Interviewer: How does a small protein hold on to an exposed strand edge, where backbone groups need hydrogen bonds and the flanking surface mixes greasy and charged side chains? That is the problem on KorC, a 2-oxoglutarate synthase subunit from Methanothermobacter marburgensis.

The target sequence is: MRKEIRIAGFGGQGVILAGIVLGKAASLYDGLYAVQTQSYGPEARGGASRAEVVISDEEIDYPKVQSPDILVAMSHQALLTYMDDLKAGGTLIVDPDMVIENEIQDFVEERNISYFRAPATRTAEEKVGITIVANMVMIGALTEATGVVSVRAAEEAIKNSVPPGTEEKNIMAFQAGRELIMEGQK

The 66-residue starting minibinder is: MDGLSLEEIIELKMKQHEPQLHDPDAVVEIEIENPDTGTGAVYTFFRPSKEEVRKLLHQGAEILRQ

Designer: All structures and outcomes here come from comparing computed models, not from measurement. The binder's second strand pairs with target Gln36, Gln38 and Tyr40, while its second helix rests against the target loop around Pro63. Each step alters the running best, initially this design.

Interviewer: True or false: with Tyr43Leu, the binder no longer binds as well as the running best.

Designer: False; it is predicted to bind about as well. At this second-strand position, leucine lies against target Thr37 and Pro63 just as tyrosine does, suggesting that the aromatic ring is dispensable. The starting design stays.

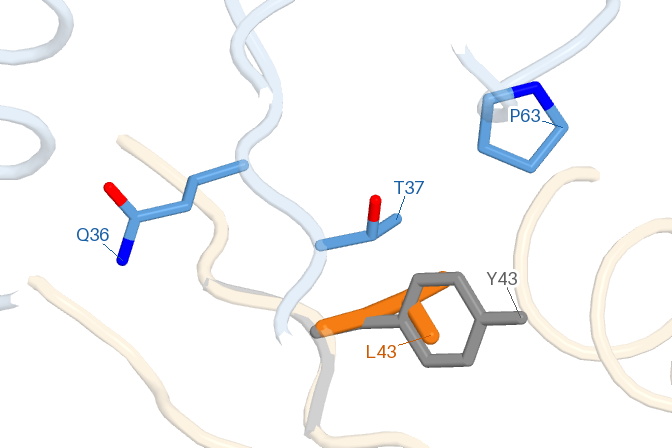
Tyr43Leu, with the old side chain gray, the new one orange, and target Gln36, Thr37 and Pro63 blue. In every panel, a dashed line is a polar contact in that particular model; only those that persist from model to model count as bonds in the text.

Interviewer: What is the expected outcome of Thr39Leu/Thr44Leu?

Designer: Probably diminished binding, so both second-strand threonines stay. Leu39 reaches target Gly41, Pro42 and Glu43, and Leu44 adds packing against target Ile20 and Gln36. However, binder Phe46 loses its packing against target Ser27, and binder Gln59 against target Pro63. The added bulk may disturb the fit elsewhere.

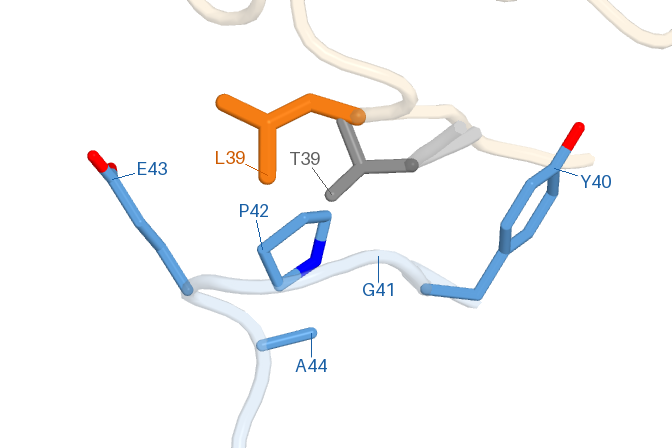
Thr39Leu beside target Tyr40, Gly41, Pro42 and Glu43.

Interviewer: Evaluate Val42Ile/Gln59Lys: better binder, worse binder, or equivalent?

Designer: A better binder in the prediction, and the new running best. Ile42 preserves the backbone hydrogen bond to target Gln38. On the second helix, Lys59 touches target Tyr62 as well as the Pro63 that glutamine reaches. Lysine's long hydrocarbon stem may suit those rings, but neither change can be credited alone.

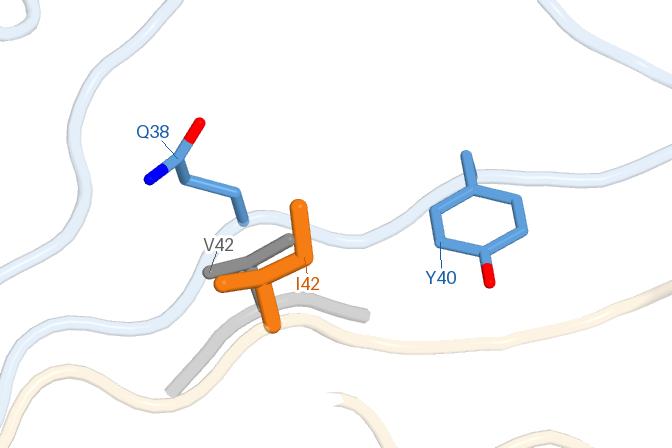
Val42Ile with target Gln38 and Tyr40.

Interviewer: Rate Asp25Tyr/Ala41Gln/Tyr43Gln as a modification.

Designer: Neutral for predicted binding, and not carried forward. Tyr25, in a binder loop, finds no lasting partner. On the second strand, Gln43 keeps target Pro63 but gives up Thr37, which Gln41 now covers. The contacts seem merely to be shared out differently.

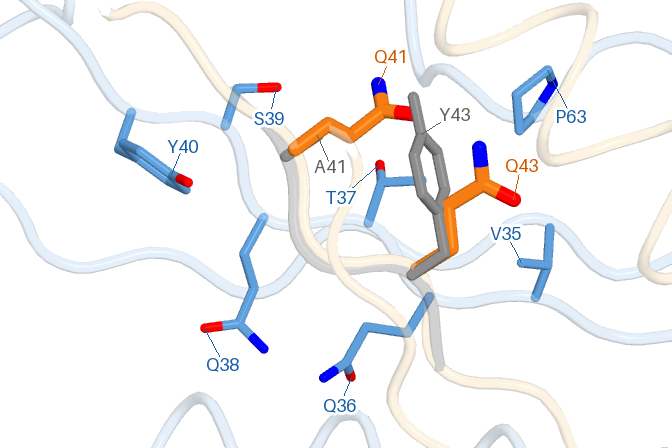
Tyr43Gln and Ala41Gln near target Val35 through Tyr40 and Pro63.

Interviewer: Is it true that Arg47Ser would leave binding unaffected?

Designer: No, binding is predicted to rise, and Ser47 joins the running best. Either residue in this loop only grazes target Ser27 and Leu28. Farther away, binder Glu33 gains packing against target Tyr40, but the local contacts don't explain the improvement.

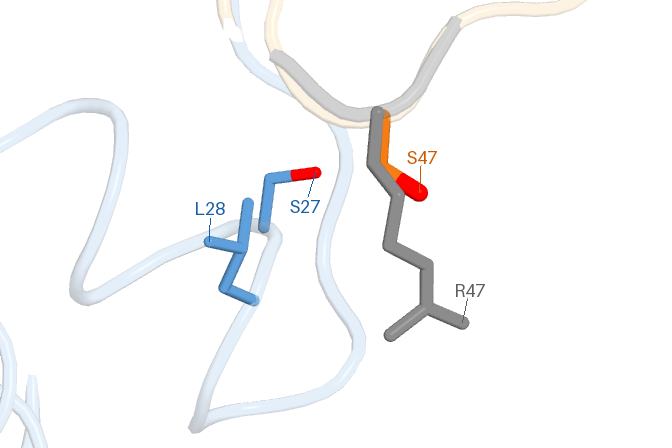
Arg47Ser next to target Ser27 and Leu28.

Interviewer: Any binding benefit from Ser47Arg/Lys55Arg?

Designer: None; it is a slight predicted liability and is set aside. Arg47 leans on target Leu28. On the second helix, Arg55 keeps lysine's salt bridge to target Glu59, adds one to Asp61 and hydrogen-bonds to the Ile60 backbone. Undoing the previous change plausibly outweighs anything those bonds offer.

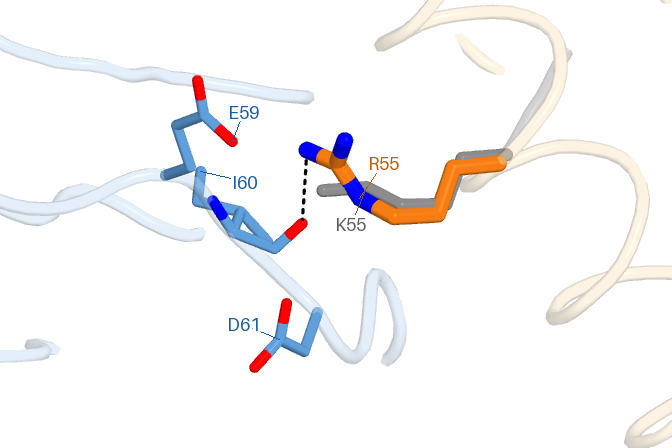
Lys55Arg with target Glu59, Ile60 and Asp61.

Interviewer: True or false: with Phe46Ser/Ser47Lys, the binder no longer matches the running best.

Designer: True, predicted binding is far weaker, and the pair is dropped. Phe46, ending the second strand, nestles between Ile20, Gly23 and Lys24 of the target helix and Ala34, Val35 and Gln36 of the target strand. Ser46 reaches only target Lys24 and Leu28, and Lys47 only Leu28. Emptying that pocket is the likeliest cause, since a small hydroxyl cannot replace a nonpolar ring, although the two changes aren't separated.

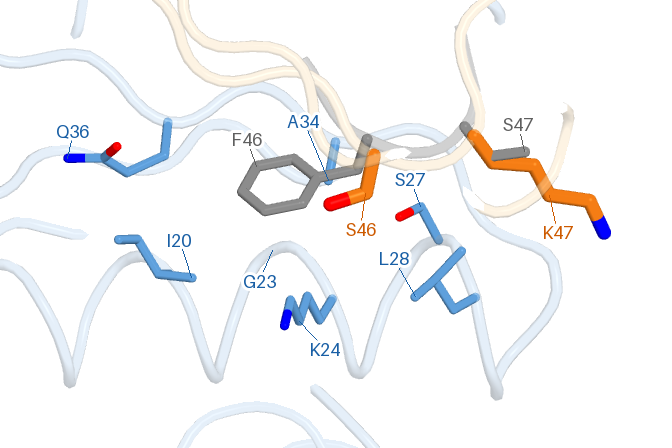
Phe46Ser and Ser47Lys among target Ile20, Gly23, Lys24, Ser27, Leu28, Ala34 and Gln36.

Interviewer: What outcome is expected from Glu31Asp?

Designer: Probably unchanged binding, so Glu31 remains. On the first strand, the shorter acid still hydrogen-bonds to target Tyr40 and rests against it. Apparently either length can deliver the carboxylate.

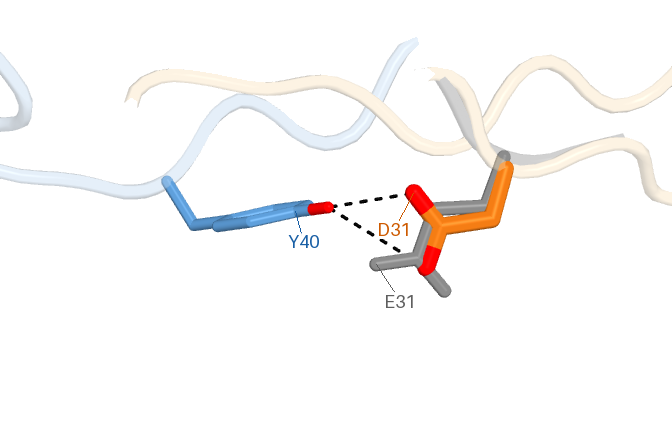
Glu31Asp beside target Tyr40.

Interviewer: Is Glu33Val/Ile42Asn/Lys59Val better, worse, or equivalent?

Designer: A worse binder, as modelled, so nothing is kept. Val33, on the first strand, loses touch with target Tyr40, and binder Glu31 lets go of it too. Asn42 keeps the strand pairing and reaches that tyrosine, while Val59 still meets target Tyr62 and Pro63. Losing the first strand's hold on Tyr40 may be the cost.

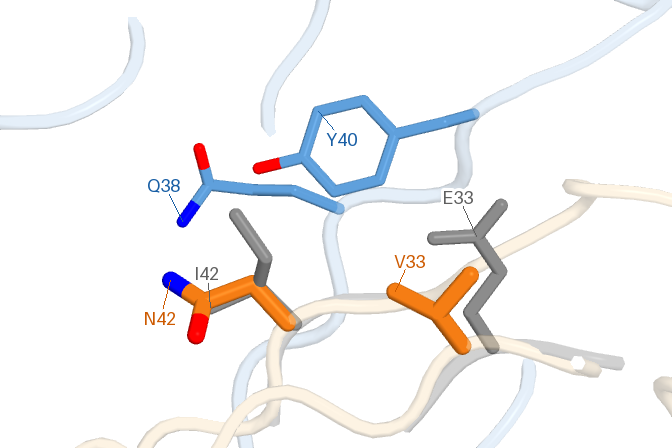
Ile42Asn and Glu33Val with target Gln38 and Tyr40.

Interviewer: How would you rate Glu31Val/Thr37Val/Thr44Leu?

Designer: Very harmful to predicted binding; the running best stands. Valine's side chain cannot make Glu31's hydrogen bond to target Tyr40, and Val37, in a loop, has no stable contact. Leu44 again adds packing against target Ile20 and Gln36, and again belongs to a weaker design. The lost bond, the leucine or both could be responsible.

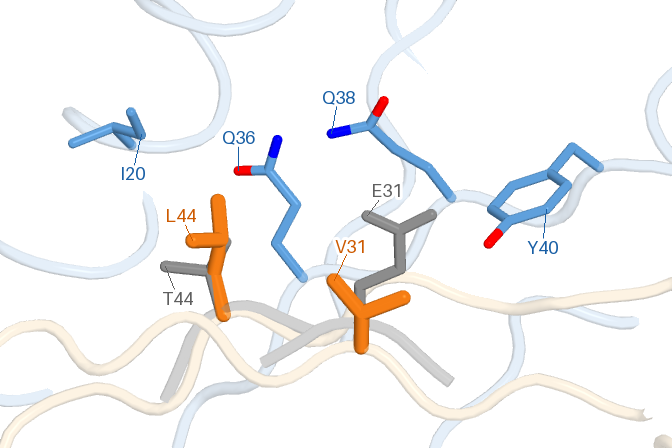
Thr44Leu and Glu31Val with target Ile20, Gln36, Gln38 and Tyr40.

Interviewer: Would Tyr43Thr leave binding unaffected?

Designer: Yes, essentially unaffected in the prediction, and tyrosine stays. Threonine keeps target Thr37 but no longer reaches Pro63, while binder Thr39 picks up target Gly41 and Pro42. Taken with leucine and glutamine, this suggests that binder position 43 is tolerant despite sitting in the interface.

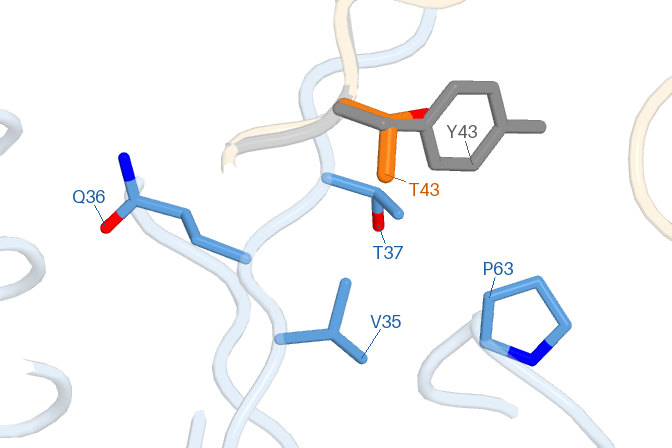
Tyr43Thr near target Val35, Gln36, Thr37 and Pro63.

Interviewer: Any benefit from Asp25Gly/Thr39Lys/Glu52Arg?

Designer: Yes, a predicted benefit, and all three enter the running best. Gly25 and Lys39 only skim the target. On the second helix, Arg52 lies against target Tyr33 and Glu59, whereas glutamate hardly reaches Tyr33. Binder Ser47 and Glu33 gain hydrogen bonds to target Ser27 and Tyr40 respectively, though binder Lys55 loses its salt bridge. A positive charge near target Glu59 may help, but its share isn't isolated.

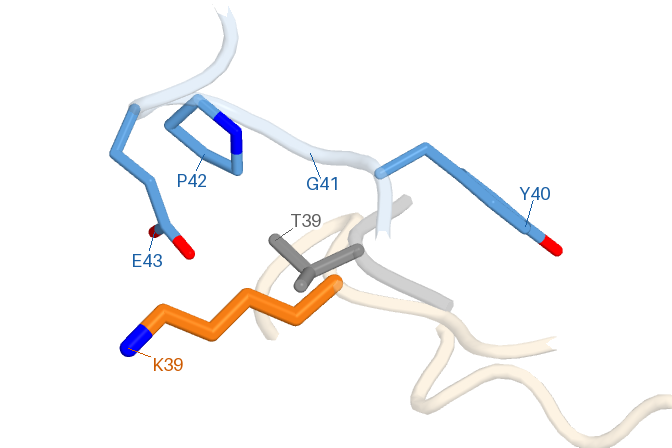
Thr39Lys beside target Tyr40, Gly41, Pro42 and Glu43.

Interviewer: True or false: Glu31Asp/Ser47Arg binds less well than the running best.

Designer: False; computed binding is about level, and neither change is adopted. Asp31 holds target Tyr40 as before. Arg47 adds hydrogen bonds to the backbone of target Ser27 and Leu32, but binder Phe46 loses its backbone bond to Ser27 and its packing against target Gln36. In this setting, the gains and losses may cancel.

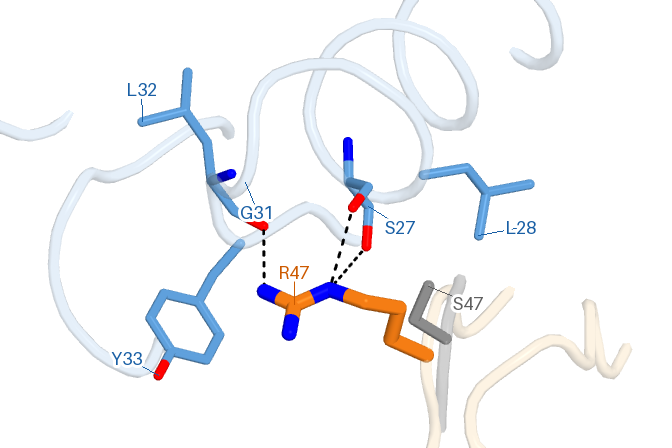
Ser47Arg with target Ser27, Leu28, Gly31, Leu32 and Tyr33.

Interviewer: What is the expected outcome of Glu33Trp/Gly40Thr/Ala41Thr?

Designer: Probably weaker binding, so these are left behind. Thr40 keeps the backbone bond to target Tyr40, and Thr41 gains target Thr37 and Lys64. But Trp33 finds no lasting contact, and binder Glu31 also releases Tyr40. That echoes the step containing Glu33Val, again with other changes clouding the cause.

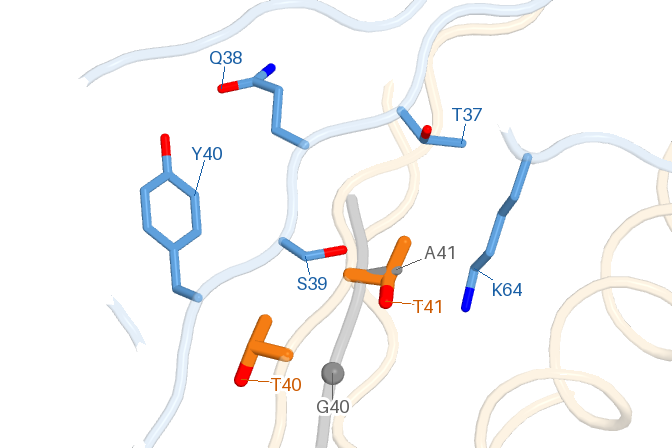
Ala41Thr and Gly40Thr near target Thr37 through Tyr40 and Lys64.

Interviewer: Evaluate Ile32Leu/Lys55Arg: better, worse, or equivalent?

Designer: Equivalent by prediction, leaving the running best as it is. First-strand Leu32, like isoleucine, only brushes target Tyr40. Arg55 forms salt bridges with target Glu59 and Asp61, where lysine now has no steady partner. Such bridges may gain little because the charges must give up contact with water.

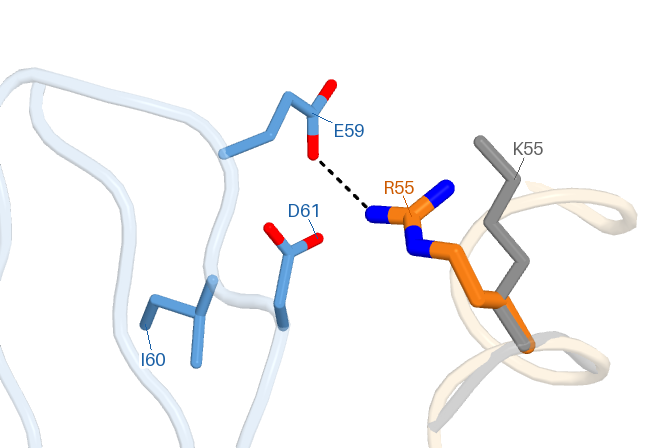
Lys55Arg beside target Glu59, Ile60 and Asp61.

Interviewer: Which design is best overall?

Designer: The one carrying Asp25Gly/Thr39Lys/Val42Ile/Arg47Ser/Glu52Arg/Gln59Lys. It is predicted to bind far better than the start, with a confidently modelled interface.

Its sequence is: MDGLSLEEIIELKMKQHEPQLHDPGAVVEIEIENPDTGKGAIYTFFSPSKERVRKLLHKGAEILRQ

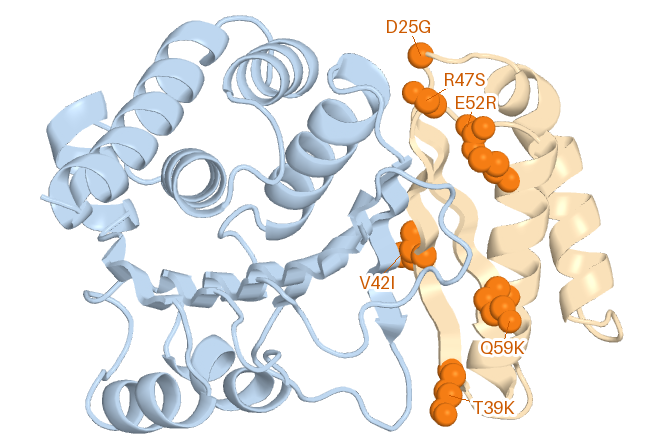
The whole final complex, with the target pale blue, the binder pale orange and side chains that differ from the start as orange spheres.

Interviewer: What does this target want from a binder?

Designer: The predictions favor a strand whose positions 40, 42 and 44 pair with the backbone of target Tyr40, Gln38 and Gln36. At one end, they favor a large nonpolar side chain, binder Phe46, between the target's helix and strand. At the other, they favor acids at binder positions 31 and 33 beside target Tyr40, with glutamate or aspartate serving at 31.

On the binder's second helix, nonpolar Leu56 and Ile63 join Lys59 in covering the target loop around Pro63, and Arg52 sits by target Glu59. Ile42, Arg52 and Lys59 have support only as parts of combined changes, whereas serine at 47 improves on arginine by itself. Binder position 43 accepts varied side chains.

The predictions disfavor combinations that shrink Phe46, pull the acids away from target Tyr40 or put leucine at binder position 44, even when they add packing elsewhere.